# Side-chain changes in a minibinder against a Streptomyces SsgA family regulator

The target is an SsgA family sporulation and cell division regulator from Streptomyces.

Target sequence: MPPVVEQSTKACLITDGPDHKTVPVTLRYDSSDPLAMRIVFPPEVSLDSDEVIWAFARDLLESGLREPSGDGDVHVWPSGRAQAVLEFRSPDGVAVVQFDSAPLRRFLRSSYDMVPAGEEQQEMQVEQGLGRLLNASGSGTALPPGS

Starting minibinder: GRLAVYLYEEKDGQPVLLNARVFSSPEAREAMRRLGEELRAEFPGLRERLRFRSDPDSPFESYFFNLSGLSEEEKEEILRRFRAVR

Backbone model:
């Protein structure tokens, strides 16, 4: 199995109502898909009782912690020194989530300890070769989030 | 359609989110648009910016309201009215 790091953290989910909801989410980085970050929302927050996974570029998260970033389905921007806001858009709507920045920076550091910036293409070559040997299922690259 | 509205202020050169809501029903979106018009008229220091507008056939809009130029009392009133939109 290729190395994976995961970190649980709290996210403040902006809901359709006036009150917001703090939920535990899992941050995930899989070295077999080294350009991407994933946020896994638990089934309790899904209407379908399924996990919801948002995948987006690792470097988008890094840049979004410094300044408003993104021009596709995912936008990231800092809120003060201590928080960040992530907006995920789809044809069916938008999800807005707020995180404390420190856990996100720590997770980015862990991901870069595993696969340094600028070495993602070398890692993809290694992981693809290992995947063929182990017959492991392929991991997608960062693309617009699925439903 | 969807309407996302973000209320923020700037501290130390950084935006700080004060509140945000996503309005989905046509009635709630219209109520929020009317509130926006009222707030612009009542609070000249309020800055509003369209952040994003999607394809006309599947509309999603997001707006930012910058409250930095307002007193704390004005901010509290705007936040109170914002939370009350149904």
């Amino acid at each position: 199995m290729p190395p994976v790091v995961e970190q649980s953290t709290k996210a403040c989910l902006i809901t359709d109502g006036p009150d917001h909801k703090t939920v535990p989410v899992t941050l995930r980085y899989d070295s077999s898909d080294p350009l991407a970050m994933r946020i896994v929302f638990p089934p309790e927050v899904s209407l379908d009782s399924d996990e919801v996974i948002w995948a987006f570029a690792r470097d988008l998260l890094e840049s979004g912690l410094r300044e408003p970033s993104g021009d596709g389905d995912v936008h990231v921007w800092p809120s003060g020194r201590a928080q960040a806001v992530l907006e995920f858009r789809s044809p069916d709507g938008v999800a807005v989530v707020q995180f404390d920045s420190a856990p996100l920076r720590r997770f980015l550091r862990s991901s870069y300890d595993m696969v340094p910036a600028g070495e993602e293409q070398q890692e993809m070559q290694v992981e693809q070769g290992l995947g063929r040997l182990l017959n492991a299922s392929g991991s997608g690259t960062a693309l617009p989030p699925g439903s | 359609g969807r309407l996302a509205v973000y209320l923020y202020e700037e501290k130390d050169g950084q935006p700080v989110l004060l509140n945000a809501r996503v309005f989905s029903s046509p009635e709630a979106r219209e109520a929020m648009r009317r509130l926006g018009e009222e707030l612009r008229a009542e609070f000249p220091g309020l800055r509003e910016r369209l952040r994003f507008r999607s394809d006309p056939d599947s509309p999603f809009e997001s707006y930012f309201f910058n409250l930095s130029g307002l007193s704390e009392e004005e901010k509290e009133e705007i936040l109170r009215r914002f939370r009350a939109v149904r």

Every structure and outcome here comes from computational prediction, not laboratory measurement.

## 1. R21S/F64W

R21S/F64W underperforms the starting design, the initial baseline, in silico. In the binder's strands, Arg21 lies against target Pro18 and Phe64 against target Trp77. Serine may be too short or tryptophan too bulky, but the variant has no reliable pose to check.

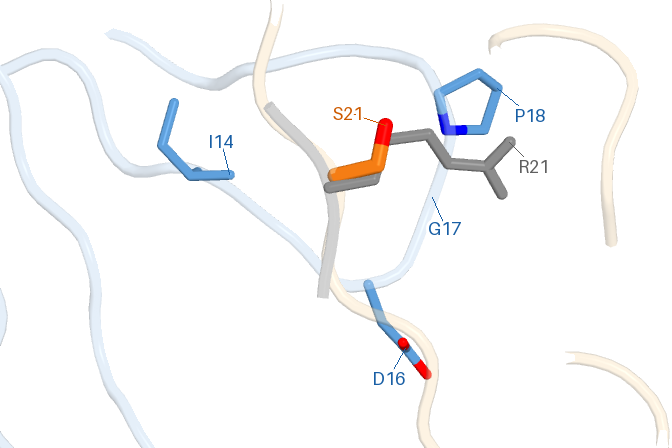
R21S overlaid on the earlier pose near target Asp16 and Pro18, with the old side chain gray, the new one orange and target residues blue. Each close-up shows one of several predicted models, with close polar atoms joined by dashes; the description keeps to bonds found in a majority of the models.

## 2. S24Y/F60Y

Predicted binding is weaker with S24Y/F60Y. Both are binder loop positions: Ser24 grazes target Asp16, while Phe60 rests on target Arg89 and Val94. The variant's placement is uncertain, leaving the effect of either tyrosine unresolved.

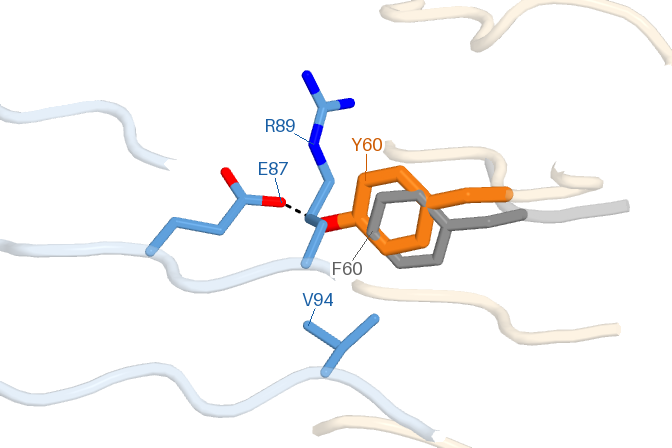
F60Y beside target Glu87, Arg89 and Val94.

## 3. A20L/R21I

A20L/R21I is predicted to bind worse. In the baseline, the backbone of binder Ala20 hydrogen-bonds to target His20, next to Arg21 in the second strand. Branched hydrophobic side chains might crowd this stretch, although no dependable pose confirms it.

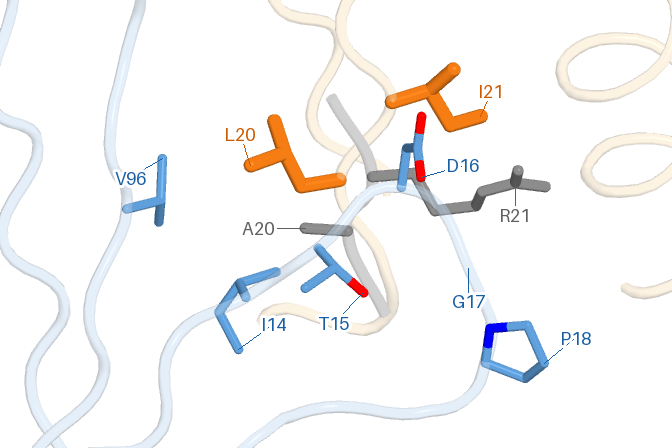
A20L and R21I near target Ile14, Asp16 and Pro18.

## 4. L17V/R21Q

The L17V/R21Q variant underperforms in silico. Binder Leu17 sits against target Trp77, and its backbone hydrogen-bonds to target Ser79. The shorter valine may reach the ring poorly, but the pose is unsettled and Arg21 is also replaced.

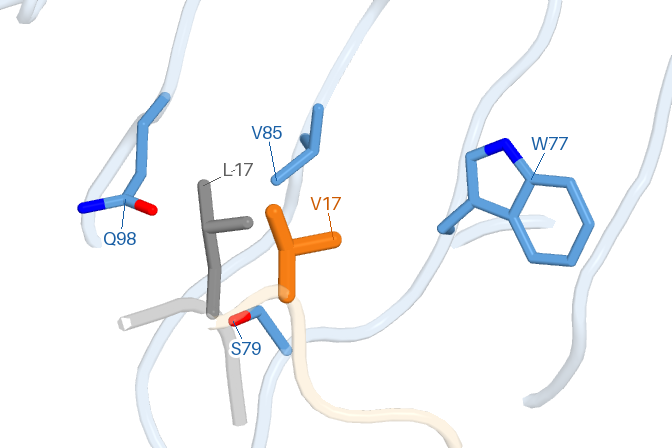
L17V among target Trp77, Ser79 and Val85.

## 5. V16Q/R83V

V16Q/R83V leaves predicted binding about the same, and the baseline stays. Binder Val16, in the second strand, only brushes target Ser79 and Gly80, as helical Arg83 does target Pro18. Such marginal contacts may matter little, though this variant also lacks a trustworthy pose.

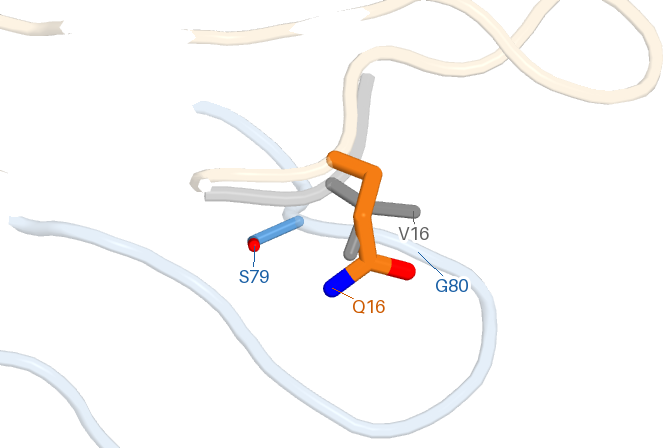
V16Q next to target Ser79 and Gly80.

## 6. R2I/S24A

With R2I/S24A, predicted binding is weaker. Binder Arg2, in the N-terminal loop, hydrogen-bonds to the backbone of target Asp92 and touches target Gly93. Isoleucine cannot make that side-chain bond, and alanine removes the Ser24 hydroxyl, but without a firm pose the cause remains open.

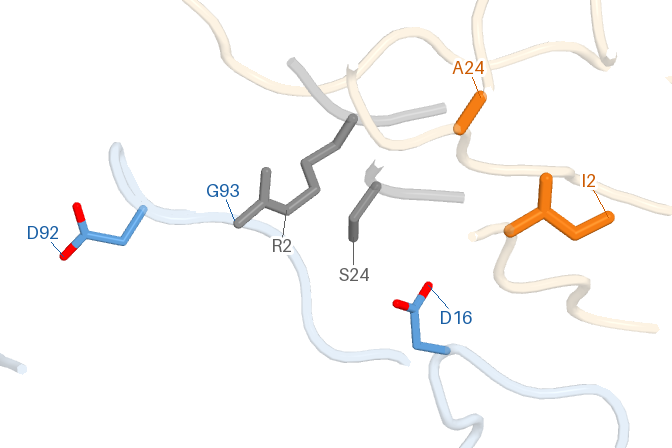
R2I and S24A overlaid on the earlier pose, with target Asp16, Asp92 and Gly93.

## 7. L17V/N19L

L17V/N19L is predicted to bind worse. Besides shortening Leu17, it replaces binder Asn19, whose side chain hydrogen-bonds to target His20, with a residue unable to do so. Either loss could contribute, and the model cannot place the variant confidently.

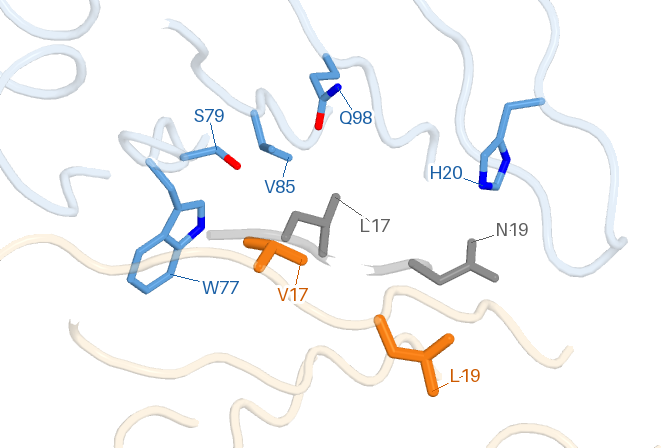
L17V and N19L with target His20, Trp77 and Val85.

## 8. R2P/N19D

R2P/N19D outperforms the baseline by a wide margin in silico and replaces it. Binder Pro2 keeps the contact with target Gly93 while giving up the bond to Asp92, and binder Asp19 retains the hydrogen bond to target His20.

The pose also shifts. Binder Phe52 leaves target Arg89 for His75 and Trp77, and binder Ser62 gains a hydrogen bond to target Glu87 as binder Arg51 loses its salt bridge there. The better seating of Phe52 may explain the gain, which cannot be assigned to either change alone.

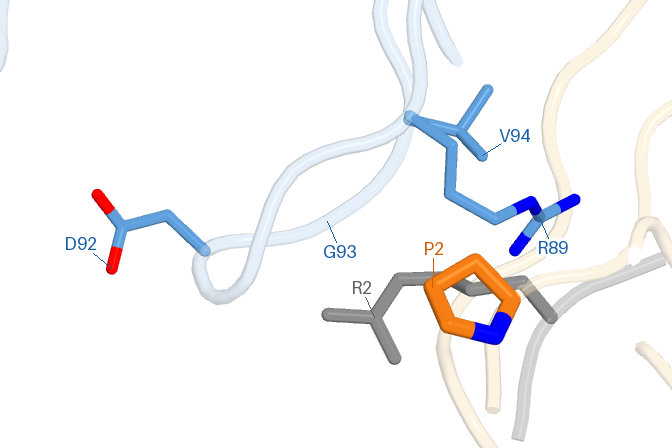
R2P near target Arg89, Asp92, Gly93 and Val94.

## 9. A4F/D55F

A4F/D55F underperforms the new baseline in silico. Binder Ala4, in the first strand, and Asp55, in a loop, scarcely reach the target. Phe4 now meets target Val94 and Val96, and Phe55 meets target Arg89. However, binder Val22 loses both valines and binder Ser62 loses its bond to target Glu87, suggesting that the added bulk displaces useful contacts.

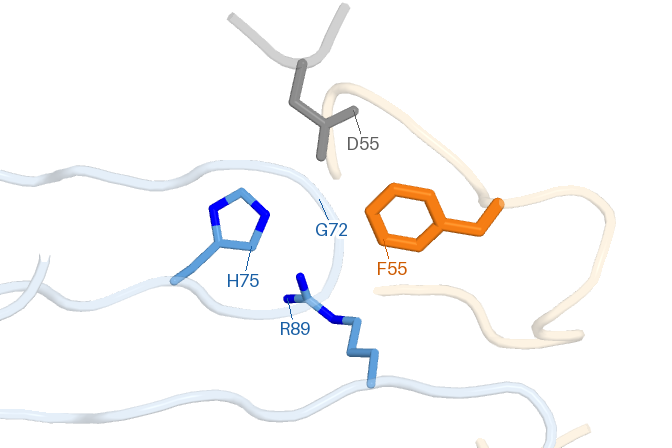
D55F near target Gly72, His75 and Arg89, with the old binder overlaid on the new pose.

## 10. P15E/D19F

Predicted binding is much weaker for P15E/D19F. Binder Glu15 keeps the backbone bond to target Gly80 but lacks the proline's contact with target Trp77, and Phe19 forfeits the hydrogen bond to target His20. Binder Leu17 and Ala20 also lose Trp77 and His20, respectively, so much of the second strand appears to loosen.

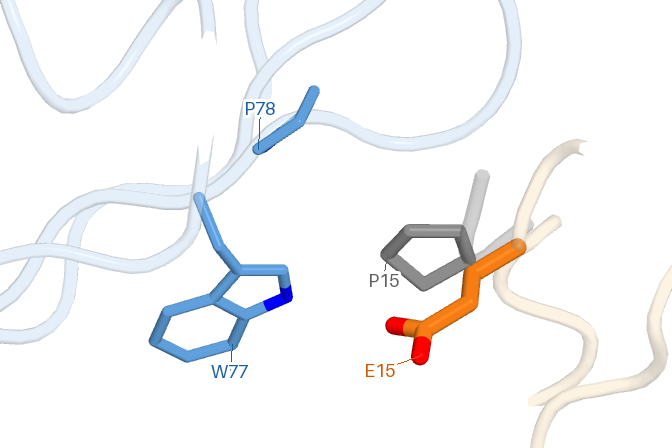
P15E beside target Trp77 and Pro78.

## 11. F60L/F64Y

F60L/F64Y is predicted to bind better and becomes the baseline. Binder Phe60 lies against target Asp73, His75, Glu87 and Arg89, whereas Leu60 makes no persistent contact. Binder Tyr64 preserves the packing on target Trp77.

The binder's Glu61 backbone and Ser62 gain hydrogen bonds to target Arg89, and binder Pro2 reaches target Val94. Removing a ring from this largely charged patch may let the polar groups pair, although Tyr64 could also contribute.

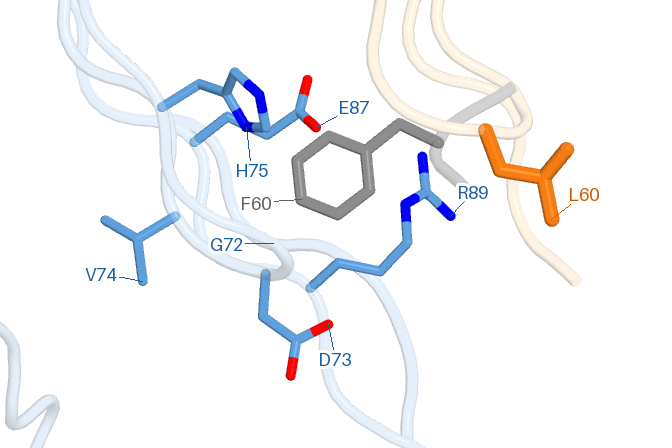
F60L near target Asp73, His75, Glu87 and Arg89.

## 12. K11E/L60F

The K11E/L60F variant is predicted to bind worse. Binder position 11, in the first strand, has no lasting target contact with either charge. Restored Phe60 leans on target His75 and Arg89, and binder Tyr6 and Tyr64 gain contacts with target Glu87. These additions do not explain the decline.

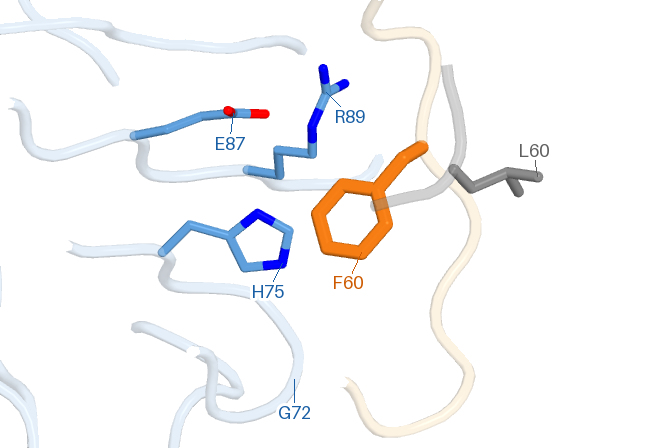
L60F beside target His75, Glu87 and Arg89.

## 13. Q14R/L50F

Q14R/L50F gives weaker predicted binding. Binder Gln14 hydrogen-bonds to the backbone of target Arg66 and touches Pro78; Arg14 instead lies by target Gly80 and Arg81, where like charges may repel. In a binder loop, Leu50 fits against target Pro68 and Trp77, but the larger Phe50 holds neither.

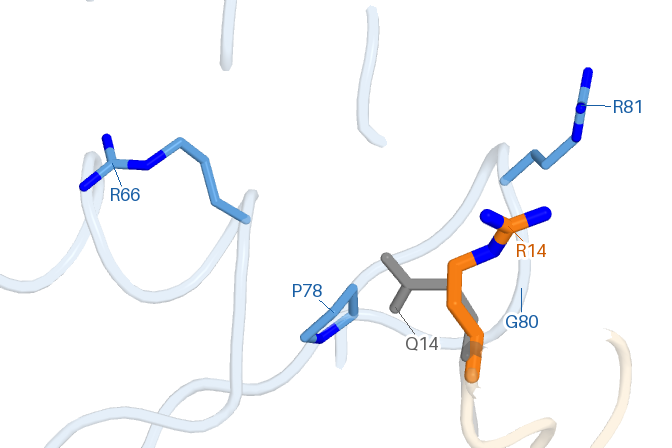
Q14R with target Arg66, Pro78, Gly80 and Arg81.

## 14. S24T/L60F

S24T/L60F underperforms markedly in silico. Binder Thr24, like serine, only skims target Asp16. Phe60 settles on target Arg89 and Val94, and binder Tyr6 and Tyr64 again gain contacts with target Glu87, but binder Arg53 loses its packing on target Glu67. Both returns to Phe60 fare worse, which points toward leucine here, though neither isolates the change.

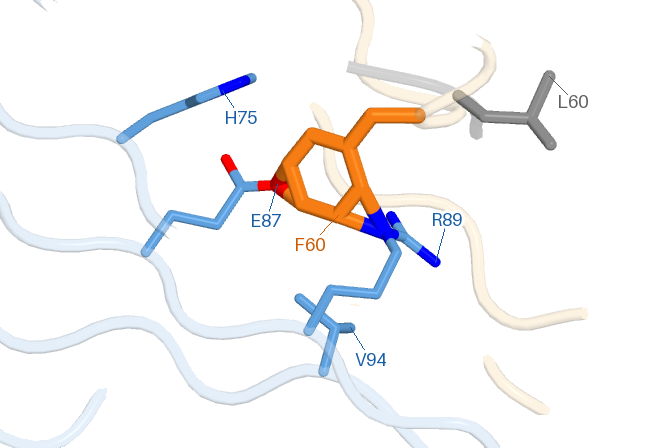
L60F near target His75, Arg89 and Val94.

## 15. V16A/F52I

V16A/F52I is predicted to bind far worse. Binder position 16 stays peripheral, but Ile52 retains none of the contacts Phe52 makes with target Pro68, Ser69, His75 and Trp77. Binder Leu50 detaches too, and Pro2 loses its backbone bond to target Arg89. The flat aromatic ring probably anchors this loop in a way isoleucine cannot.

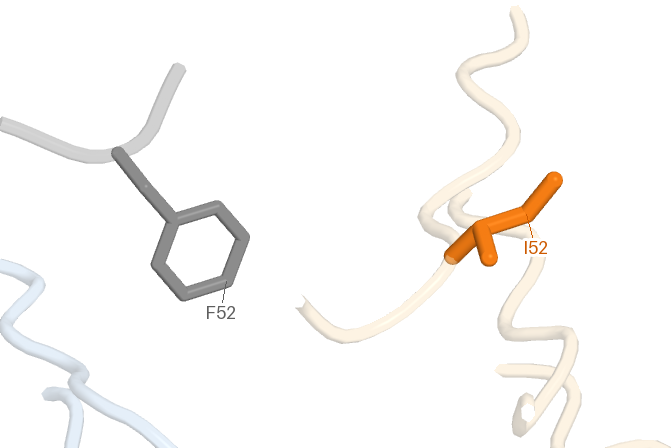
F52I with the old binder overlaid on the new pose and no target residue close enough to draw.

## 16. S24D/D55S

Predicted binding is far weaker with S24D/D55S. Binder Asp24 loses the faint contact with target Asp16, possibly through charge repulsion. Binder Asp55 rests on target Gly70, whereas Ser55 merely grazes Gly72. Binder Arg53 loses its salt bridge to target Glu67, and Pro2 its bond to target Arg89, so the disturbance seems to spread beyond the changed sites.

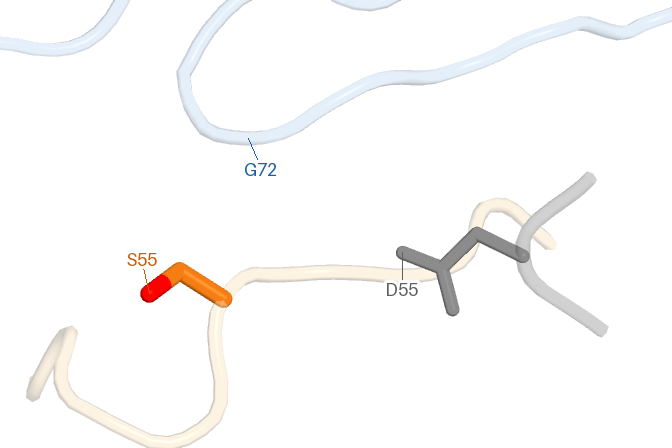
D55S near target Gly72, with the old binder overlaid on the new pose.

## 17. L50F/R53I

L50F/R53I underperforms greatly in silico. Binder Phe50 again misses target Pro68 and Trp77. Binder Arg53 forms a salt bridge with target Glu67 and a backbone hydrogen bond with Pro68, and uncharged Ile53 keeps neither. The loop likely loses its hydrophobic and electrostatic holds together.

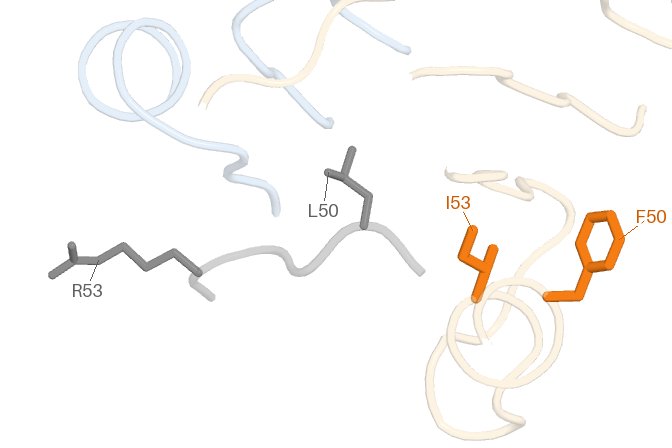
R53I and L50F with the old binder overlaid on the new pose and no target residue close enough to draw.

## What the predictions favor

The best design is variant 11, which carries R2P/N19D/F60L/F64Y. It is predicted to bind far better than the start, and its modelled interface is confident.

Final sequence: GPLAVYLYEEKDGQPVLLDARVFSSPEAREAMRRLGEELRAEFPGLRERLRFRSDPDSPLESYYFNLSGLSEEEKEEILRRFRAVR

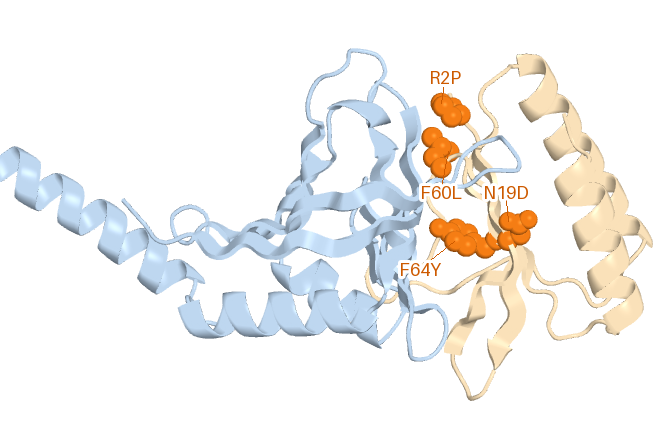
The final complex, with the target pale blue, the binder pale orange and side chains that differ from the start as orange spheres.

The predictions favor a hydrophobic cluster around target Trp77, supplied by binder Tyr6, Pro15, Leu17, Leu50, Phe52 and Tyr64. Within it, position 52 appears to need an aromatic ring, while 17 and 50 suit leucine. Binder Pro2 and Val22 add compact nonpolar contacts at target Val94.

Polar contacts surround this core. Binder Arg53 and Arg21 supply positive charges for target Glu67 and Asp16, the binder's Tyr6 and Ser62 hydroxyls bond to target Glu87, and neutral Gln14 bonds to the backbone of target Arg66. Small polar residues suit binder positions 19 and 24, and aspartate suits 55.

Since every variant pairs its changes, individual preferences remain inferences. The predictions disfavor added aromatic bulk at binder positions 4, 50, 55 and 60, hydrophobic residues at 19, replacement of Arg21 or Arg53, and like charges beside target Arg81 or Asp16.